The starting design is a helical minibinder of 77 residues, directed at a uracil-DNA glycosylase from Bacillota. It lays its second and third helices across a patch of target loops and the adjoining strands.

Target sequence: MRSKTERVICGTCQYWTGTRVPCFDNKGVPKVDIIDDFGQCENINSKFIDKKRKNENKCKYHSKWTELL

Starting design: MNELIILLRLFAQRGSPMVKAHAKDLLKKIKKMKKKEIIRLIKRFIRVVKKHAKHSKEMQALARKLEKAAKAFEKEN

Predicted complex (target, then binder):
Amino acid sequence: MRSKTERVICGTCQYWTGTRVPCFDNKGVPKVDIIDDFGQCENINSKFIDKKRKNENKCKYHSKWTELL
Amino acid sequence: MNELIILLRLFAQRGSPMVKAHAKDLLKKIKKMKKKEIIRLIKRFIRVVKKHAKHSKEMQALARKLEKAAKAFEKEN
Repeated sequence: MRSKTERVICGTCQYWTGTRVPCFDNKGVPKVDIIDDFGQCENINSKFIDKKRKNENKCKYHSKWTELL
Repeated sequence: MNELIILLRLFAQRGSPMVKAHAKDLLKKIKKMKKKEIIRLIKRFIRVVKKHAKHSKEMQALARKLEKAAKAFEKEN
């Protein structure tokens, strides 16, 4: 799945362990290719710690993945 | 409290990107947190370190030091 880097989902979160790759679209706009459908959450602040999360799931403790900054 | 801060700074310098991110966040918040919350998050942080750095003797040693420091902190008034 290709997503905007600003989208507030587990797939753009620092603490989501699924595979994803920063990229650019054909217009040069920054995007992220989220390869895994599910990844484990390792956020110590979250009730979802140690839980498998779909890449489009949301969490109030989202922290933008530093590779997308 | 000082030992917790010193050890968290080492994790922020030497840890993996995920470990660094957690350590930096804890350093921003720790002086404003209640003791019970500090202990809870530190225990979770230690678990994350042990999982993500199980092959690093340095990180495992730092995790053990942090665990001892957290127990000492818990016993303080």

On binder helix 2, M18, A21 and H22 gather around target Y15, L26 rests on target I44, and K29 hydrogen bonds to target N45. From helix 3, L41 and R44 also meet target I44, while R47 and K51 face the target's acidic E42 and D50.

All structures and binding outcomes here are predictions, with no experimental measurements behind them. Each mutant is made from the working design, the best so far, and its changes are kept only if predicted binding improves.

## Mutant 1: K68R

Binder K68, on helix 4, makes no steady contact with the target. The bottom line on K68R is that predicted binding is essentially unaffected, so lysine stays. Arginine keeps the charge and likewise finds no partner.

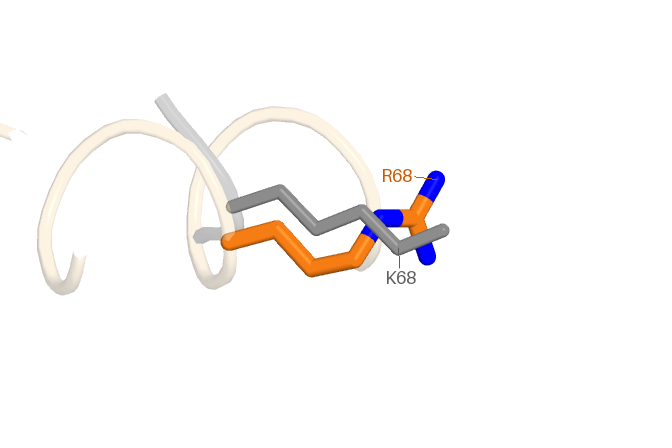
K68R is shown with no target residue near enough to draw; close-ups use gray for the old side chain, orange for the new and blue for the target. Each close-up shows one of several predicted models, with close polar atoms joined by dashes; the text follows the consensus of the predictions, so the two can differ.

## Mutant 2: H22N, K31H

Binder H22 lies against target Y15, N43 and I44 and hydrogen bonds to the target's E42 backbone; K31 has no lasting contact. Our model estimates that H22N with K31H boosts binding, and both enter the working design.

N22 gives up target N43 but adds a hydrogen bond to the target's I44 backbone. Elsewhere, binder D25 and H52 gain hydrogen bonds to target N45 and E42 respectively, and F45 settles on target I44. A compact amide, able to donate and accept hydrogen bonds, plausibly suits this exposed backbone. H31 stays out of contact, although its contribution cannot be separated.

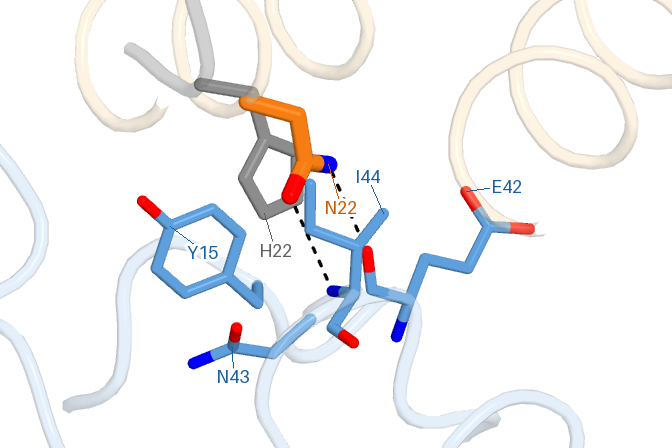
H22N is shown with target Y15, E42, N43 and I44.

## Mutant 3: A21T

Binder A21 nestles against target Q14 and Y15. The predicted effect of A21T, judged against the working design, is a large reduction in binding. No reliable bound arrangement emerges, suggesting that the space is too tight for branched threonine.

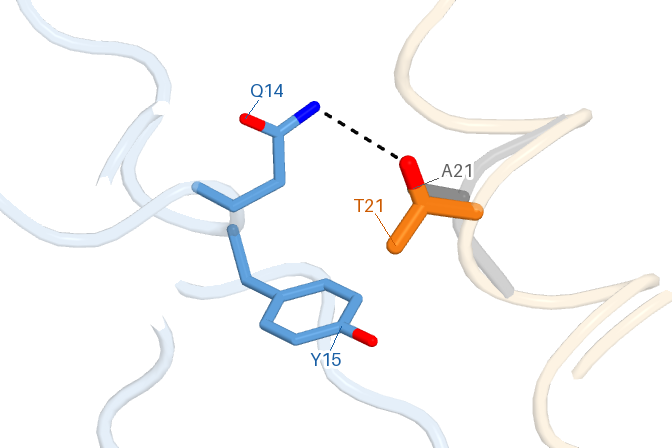
A21T is shown with target Q14 and Y15.

## Mutant 4: P17N, N22V, K29Q

Binder P17 grazes target Q14, N22 bonds to the target backbone, and K29 bonds to target N45. The P17N/N22V/K29Q form is predicted to grip far less tightly, and the model cannot place it with confidence. Valine's inability to make side-chain hydrogen bonds is one possible cause among the three changes.

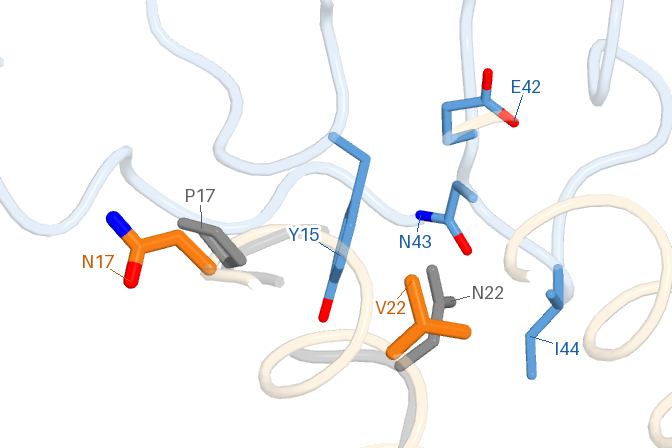
N22V and P17N are shown with target Y15, E42, N43 and I44.

## Mutant 5: I6R, F11L, M18I

Binder I6 and F11, on helix 1, have no steady target contacts, while M18 touches target Y15 and E42. For I6R, F11L and M18I together, the bottom line is improved predicted binding, and all three are carried forward.

I18 touches only target Y15, and binder H52 stops packing against target E42. R6 and L11 remain outside the interface. The contacts do not explain the gain, and no single change can be credited.

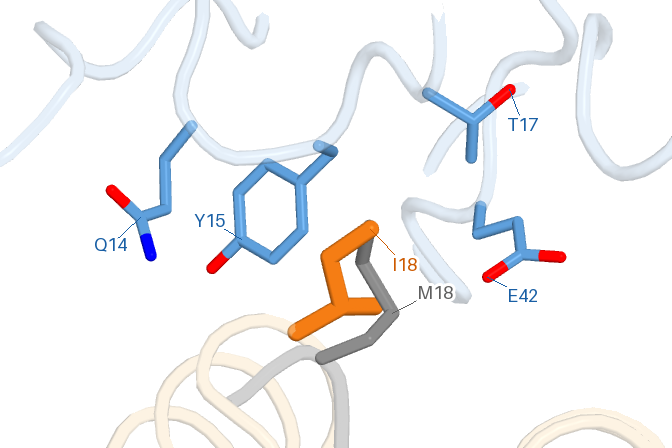
M18I is shown with target Q14, Y15, T17 and E42.

## Mutant 6: I18L, V48R

Binder I18 rests on target Y15, and V48 on target E42. Our model estimates that I18L with V48R greatly diminishes binding. Yet L18 reaches both those target residues, and R48 forms salt bridges with target E42 and D50 while touching I44 and I49. Binder F45 loses target I44, so bulky arginine may be crowding its neighbors. New salt bridges need not mean a better fit.

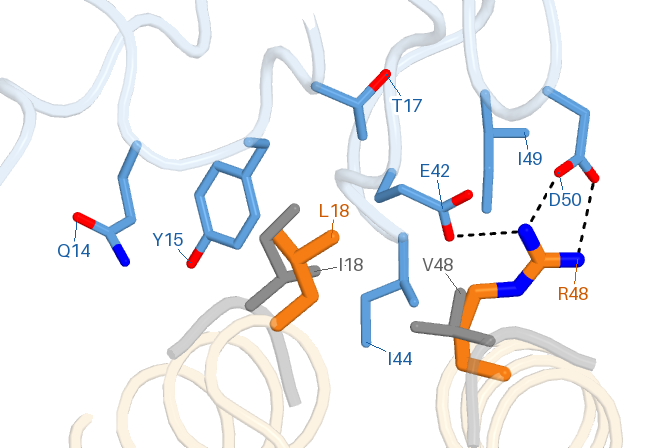
V48R and I18L are shown with target Q14, Y15, T17, E42, I44, I49 and D50.

## Mutant 7: L41G, R44F, V48N

Binder L41 touches target I44, and V48 touches target E42. Binder R44 lies along target I44 and I49 and hydrogen bonds to the backbone of target I44 and S46. The computed effect of L41G, R44F and V48N is a steep drop in binding, with no dependable docked structure. Glycine removes packing and phenylalanine cannot make those bonds; either could contribute.

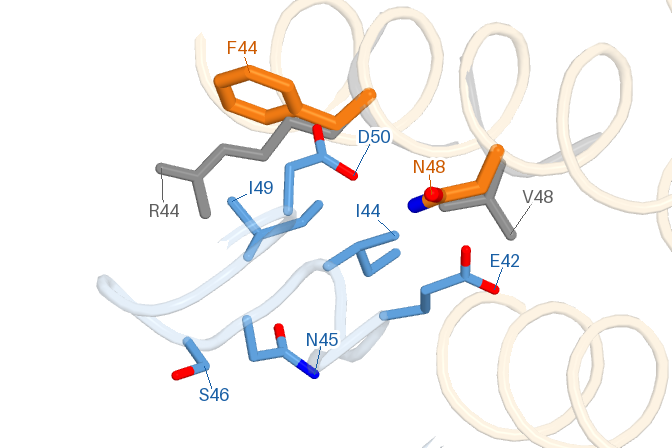
R44F and V48N, laid onto the earlier design's pose, are shown with target E42, I44, N45, S46, I49 and D50.

## Mutant 8: K54R

Binder K54 sits in a loop without a regular target partner. The K54R form is expected to grip about as tightly, and the change is not kept. Arginine also stays clear of the interface.

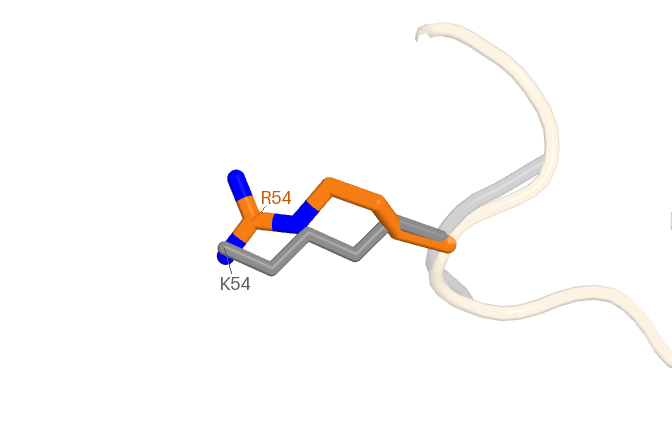
K54R is shown with no target residue near enough to draw.

## Mutant 9: R44K

Binder R44 combines nonpolar packing with hydrogen bonds to the target backbone. The bottom line on R44K is poorer predicted binding. Lysine still lies on target I44 and I49, but the backbone bonds disappear. Since the charge is unchanged, arginine's advantage probably comes from its broad guanidinium group, which can bridge neighboring carbonyls.

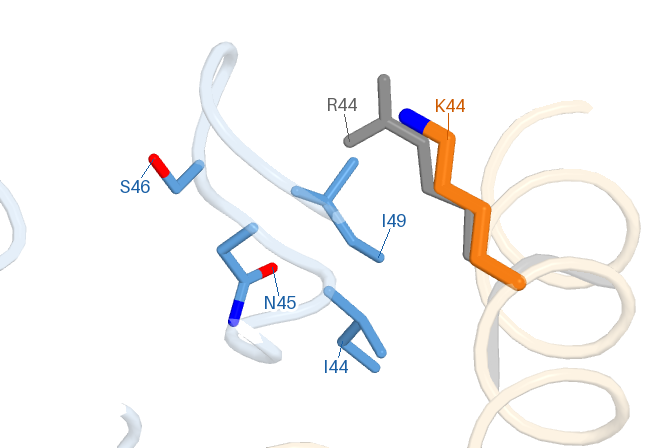
R44K is shown with target I44, N45, S46 and I49.

## Mutant 10: P17T, K29T, R44M

Binder P17 brushes target Q14, K29 bonds to target N45, and R44 holds the target backbone. Our model estimates that P17T, K29T and R44M sharply diminish binding. T17 gains a backbone hydrogen bond to target Q14, but T29 loses contact and M44 retains only packing. Binder D25 switches from target N45 to Y15. Releasing the target's I44–S46 stretch is the likely cost.

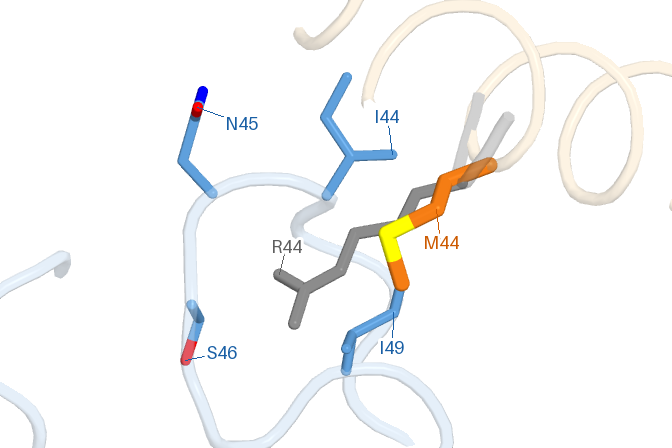
R44M is shown with target I44, N45, S46 and I49.

## Mutant 11: P17F, D25E

Binder P17 only skims target Q14, and D25 hydrogen bonds to target N45. The predicted effect of P17F with D25E is a large loss of binding. F17 packs against target Q14 and W65, while E25 makes only glancing contact with target Y15 and N45. The longer acid may be poorly placed for the bond, or replacing proline may disturb the helix.

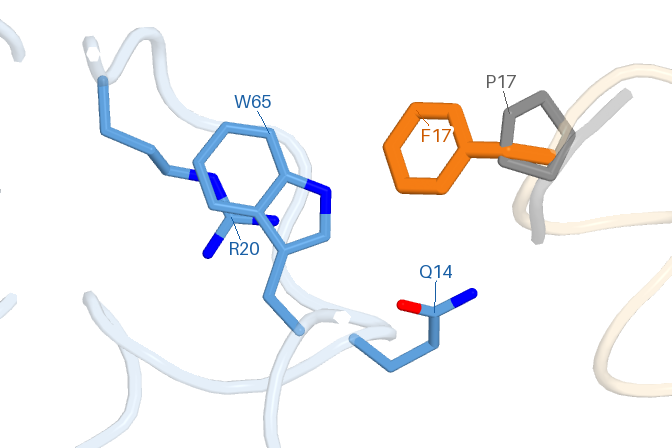
P17F is shown with target Q14, R20 and W65.

## Mutant 12: R44M, F45V

Binder R44 and F45 both touch target I44, with R44 also bonding to its backbone. The R44M/F45V form is predicted to grip much less tightly, and its position on the target is uncertain. Losing polar bonds and aromatic bulk together probably leaves target I44 poorly held.

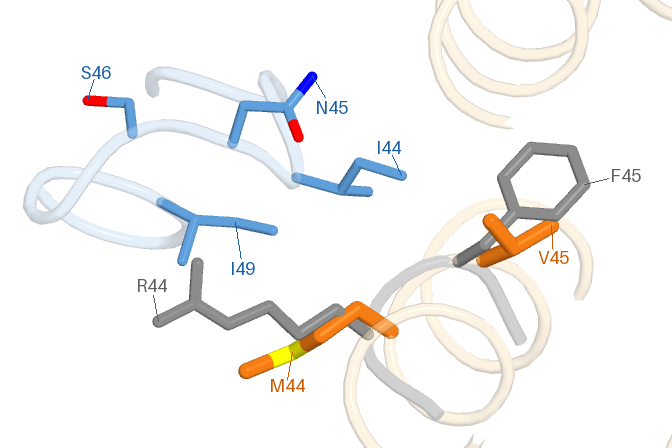
R44M and F45V are shown with target I44, N45, S46 and I49.

## Mutant 13: K29H, R44W, K51S

Binder K29 bonds to target N45 and R44 to the adjacent backbone. K51 hydrogen bonds to target Q40 and forms salt bridges with target E42 and D50. For K29H, R44W and K51S, the bottom line is far poorer predicted binding. H29 loses contact, W44 packs on target I44, I49 and D50 without the backbone bonds, and S51 offers only a hydrogen bond to target E42. Added bulk apparently cannot replace the lost polar network.

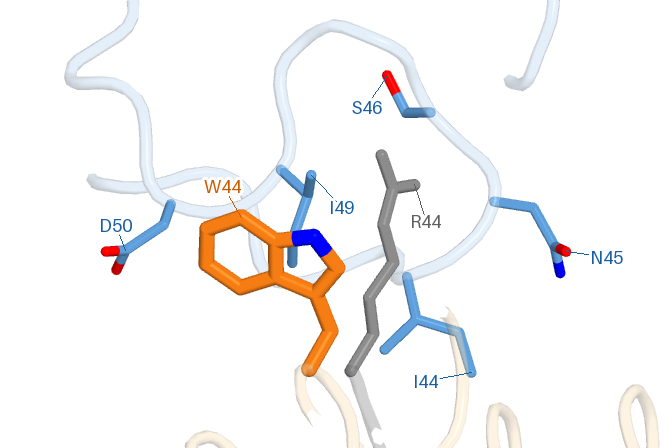
R44W is shown with target I44, N45, S46, I49 and D50.

## Mutant 14: A21G

The methyl group of binder A21 sits against target Q14 and Y15. Our model estimates that A21G diminishes binding. Glycine makes a backbone hydrogen bond to target Y15 but loses the packing, and binder D25 again trades target N45 for Y15. Taken with A21T, this suggests that alanine fills a small space neatly; it also favors a helix more than either replacement.

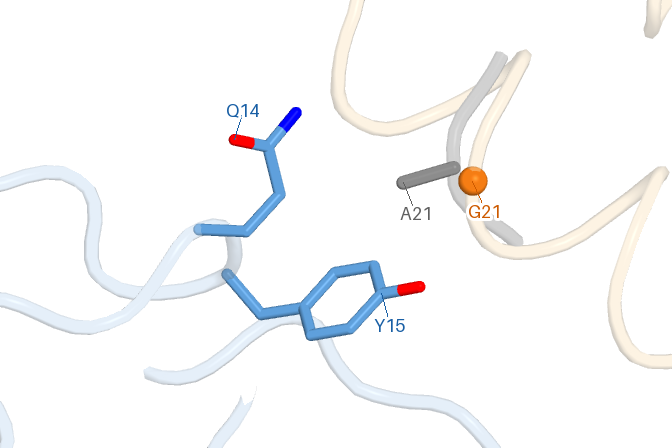
A21G is shown with target Q14 and Y15.

## Mutant 15: R47Q, V48Q, H52L

Binder R47 forms a salt bridge with target D50, while V48 packs against target E42 and H52 hydrogen bonds to it. The computed effect of R47Q, V48Q and H52L is a large reduction in binding. Q48 bonds to the side chain and backbone of target E42, but Q47 and L52 make no steady contact. Binder I18 loses its packing on target Y15, and L41 and R44 lose theirs on target I44, suggesting that the whole interface shifts.

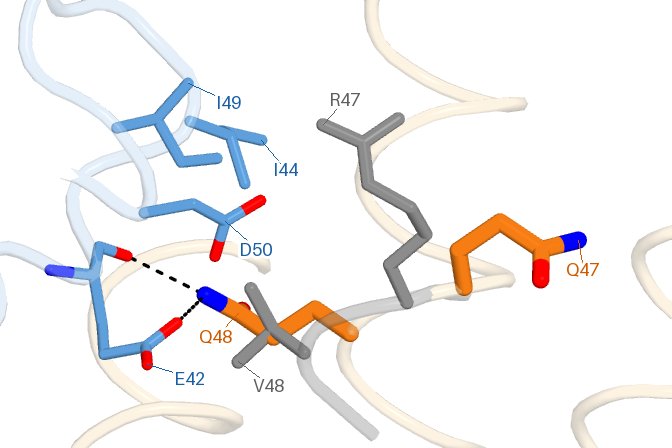
V48Q and R47Q are shown with target E42, I44, I49 and D50.

## Mutant 16: L26M, R44M, K51R

Binder L26 and R44 flank target I44, and K51 engages target Q40, E42 and D50. The L26M/R44M/K51R form is expected to grip less tightly. Both methionines touch target I44, and R51 preserves the salt bridges. The missing bonds to target Q40 and to the target's I44 and S46 backbone are plausible causes.

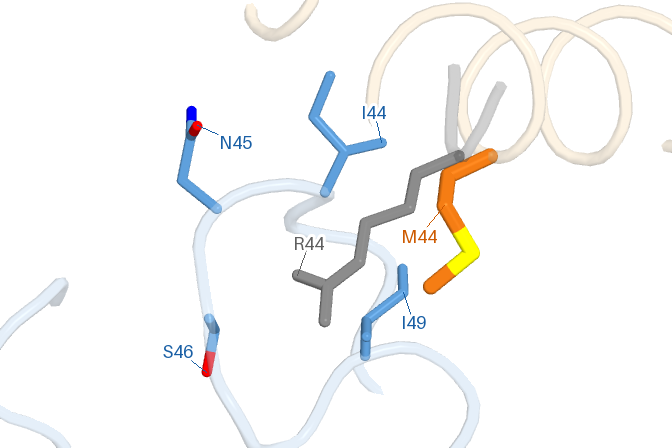
R44M is shown with target I44, N45, S46 and I49.

## Mutant 17: K51F

Binder K51 places its positive charge among target Q40, E42 and D50. The bottom line on K51F is poorer predicted binding. Phenylalanine merely brushes target Q40 and E42, which suggests that this acidic patch prefers a charged partner.

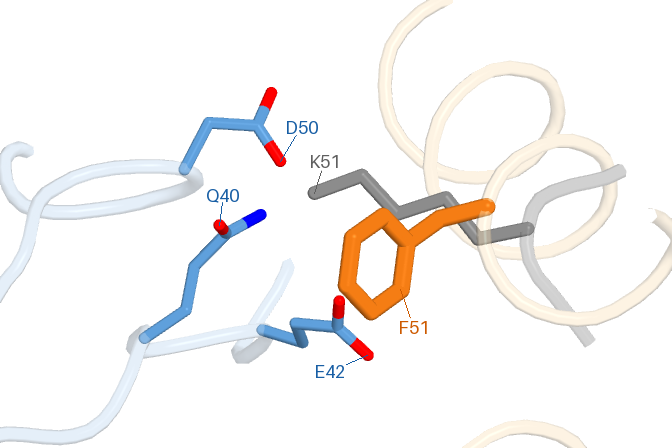
K51F is shown with target Q40, E42 and D50.

## Mutant 18: L26D, F45M

Binder L26 and F45 contact target I44 from different helices. Our model estimates that L26D with F45M severely diminishes binding, and it finds no convincing complex. Burying aspartate's charge against isoleucine would be costly, although losing the aromatic ring may also matter.

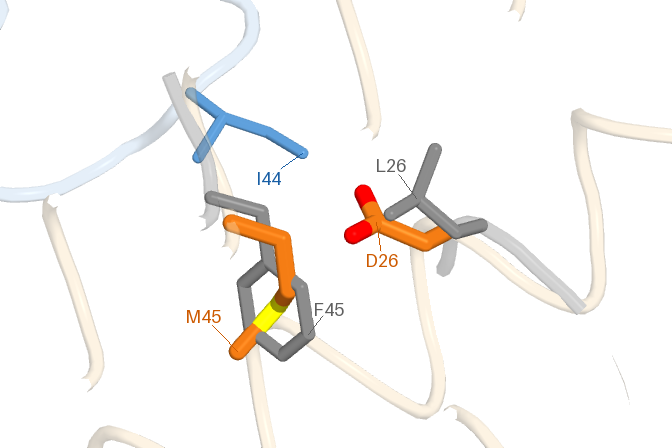
L26D and F45M, laid onto the earlier design's pose, are shown with target I44.

## Mutant 19: H52L

Binder H52 hydrogen bonds to target E42. The predicted effect of H52L alone is an improvement in binding, and it joins the working design. L52 packs against target E42, and binder K51 now does so too while keeping its salt bridges. Leucine probably suits the nonpolar stem of the glutamate, leaving lysine to meet the charge. The loss in mutant 15 therefore likely arose from the accompanying changes or their combination with leucine.

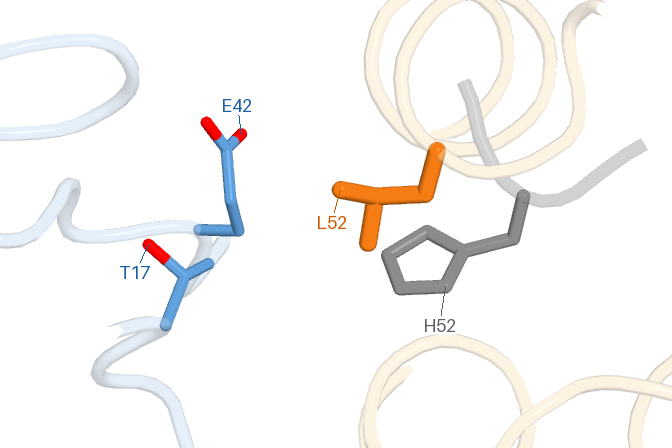
H52L is shown with target T17 and E42.

## What this target wants

The best design carries I6R, F11L, M18I, H22N, K31H and H52L. It is predicted to bind far better than the starting design, with a confidently modelled interface.

Final design: MNELIRLLRLLAQRGSPIVKANAKDLLKKIHKMKKKEIIRLIKRFIRVVKKLAKHSKEMQALARKLEKAAKAFEKEN

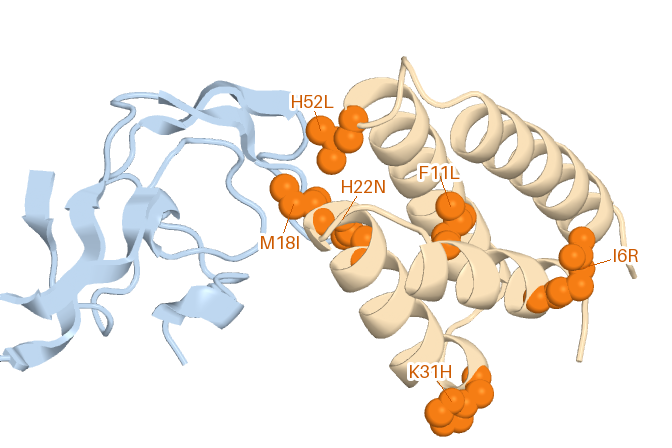
The final complex is shown with the target pale blue, the binder pale orange and side chains that differ from the start as orange spheres.

The predictions favor surrounding target I44 with the binder's nonpolar L26, L41 and F45, while N22 and R44 hydrogen bond to the nearby target backbone and D25 and K29 meet target N45. Against target Y15, they favor alanine at binder position 21, with isoleucine at 18 alongside. The acidic patch of target E42 and D50 suits positive side chains at binder positions 47 and 51, with nonpolar V48 and L52 against E42.

Single changes give the clearest evidence, supporting A21, R44, K51 and L52; the other preferences rest on combined changes and contacts. The predictions argue against enlarging or removing the side chain at binder position 21, replacing R44, putting charge against target I44, or placing larger polar residues at binder position 48. Swapping lysine for arginine away from the interface brings no predicted benefit.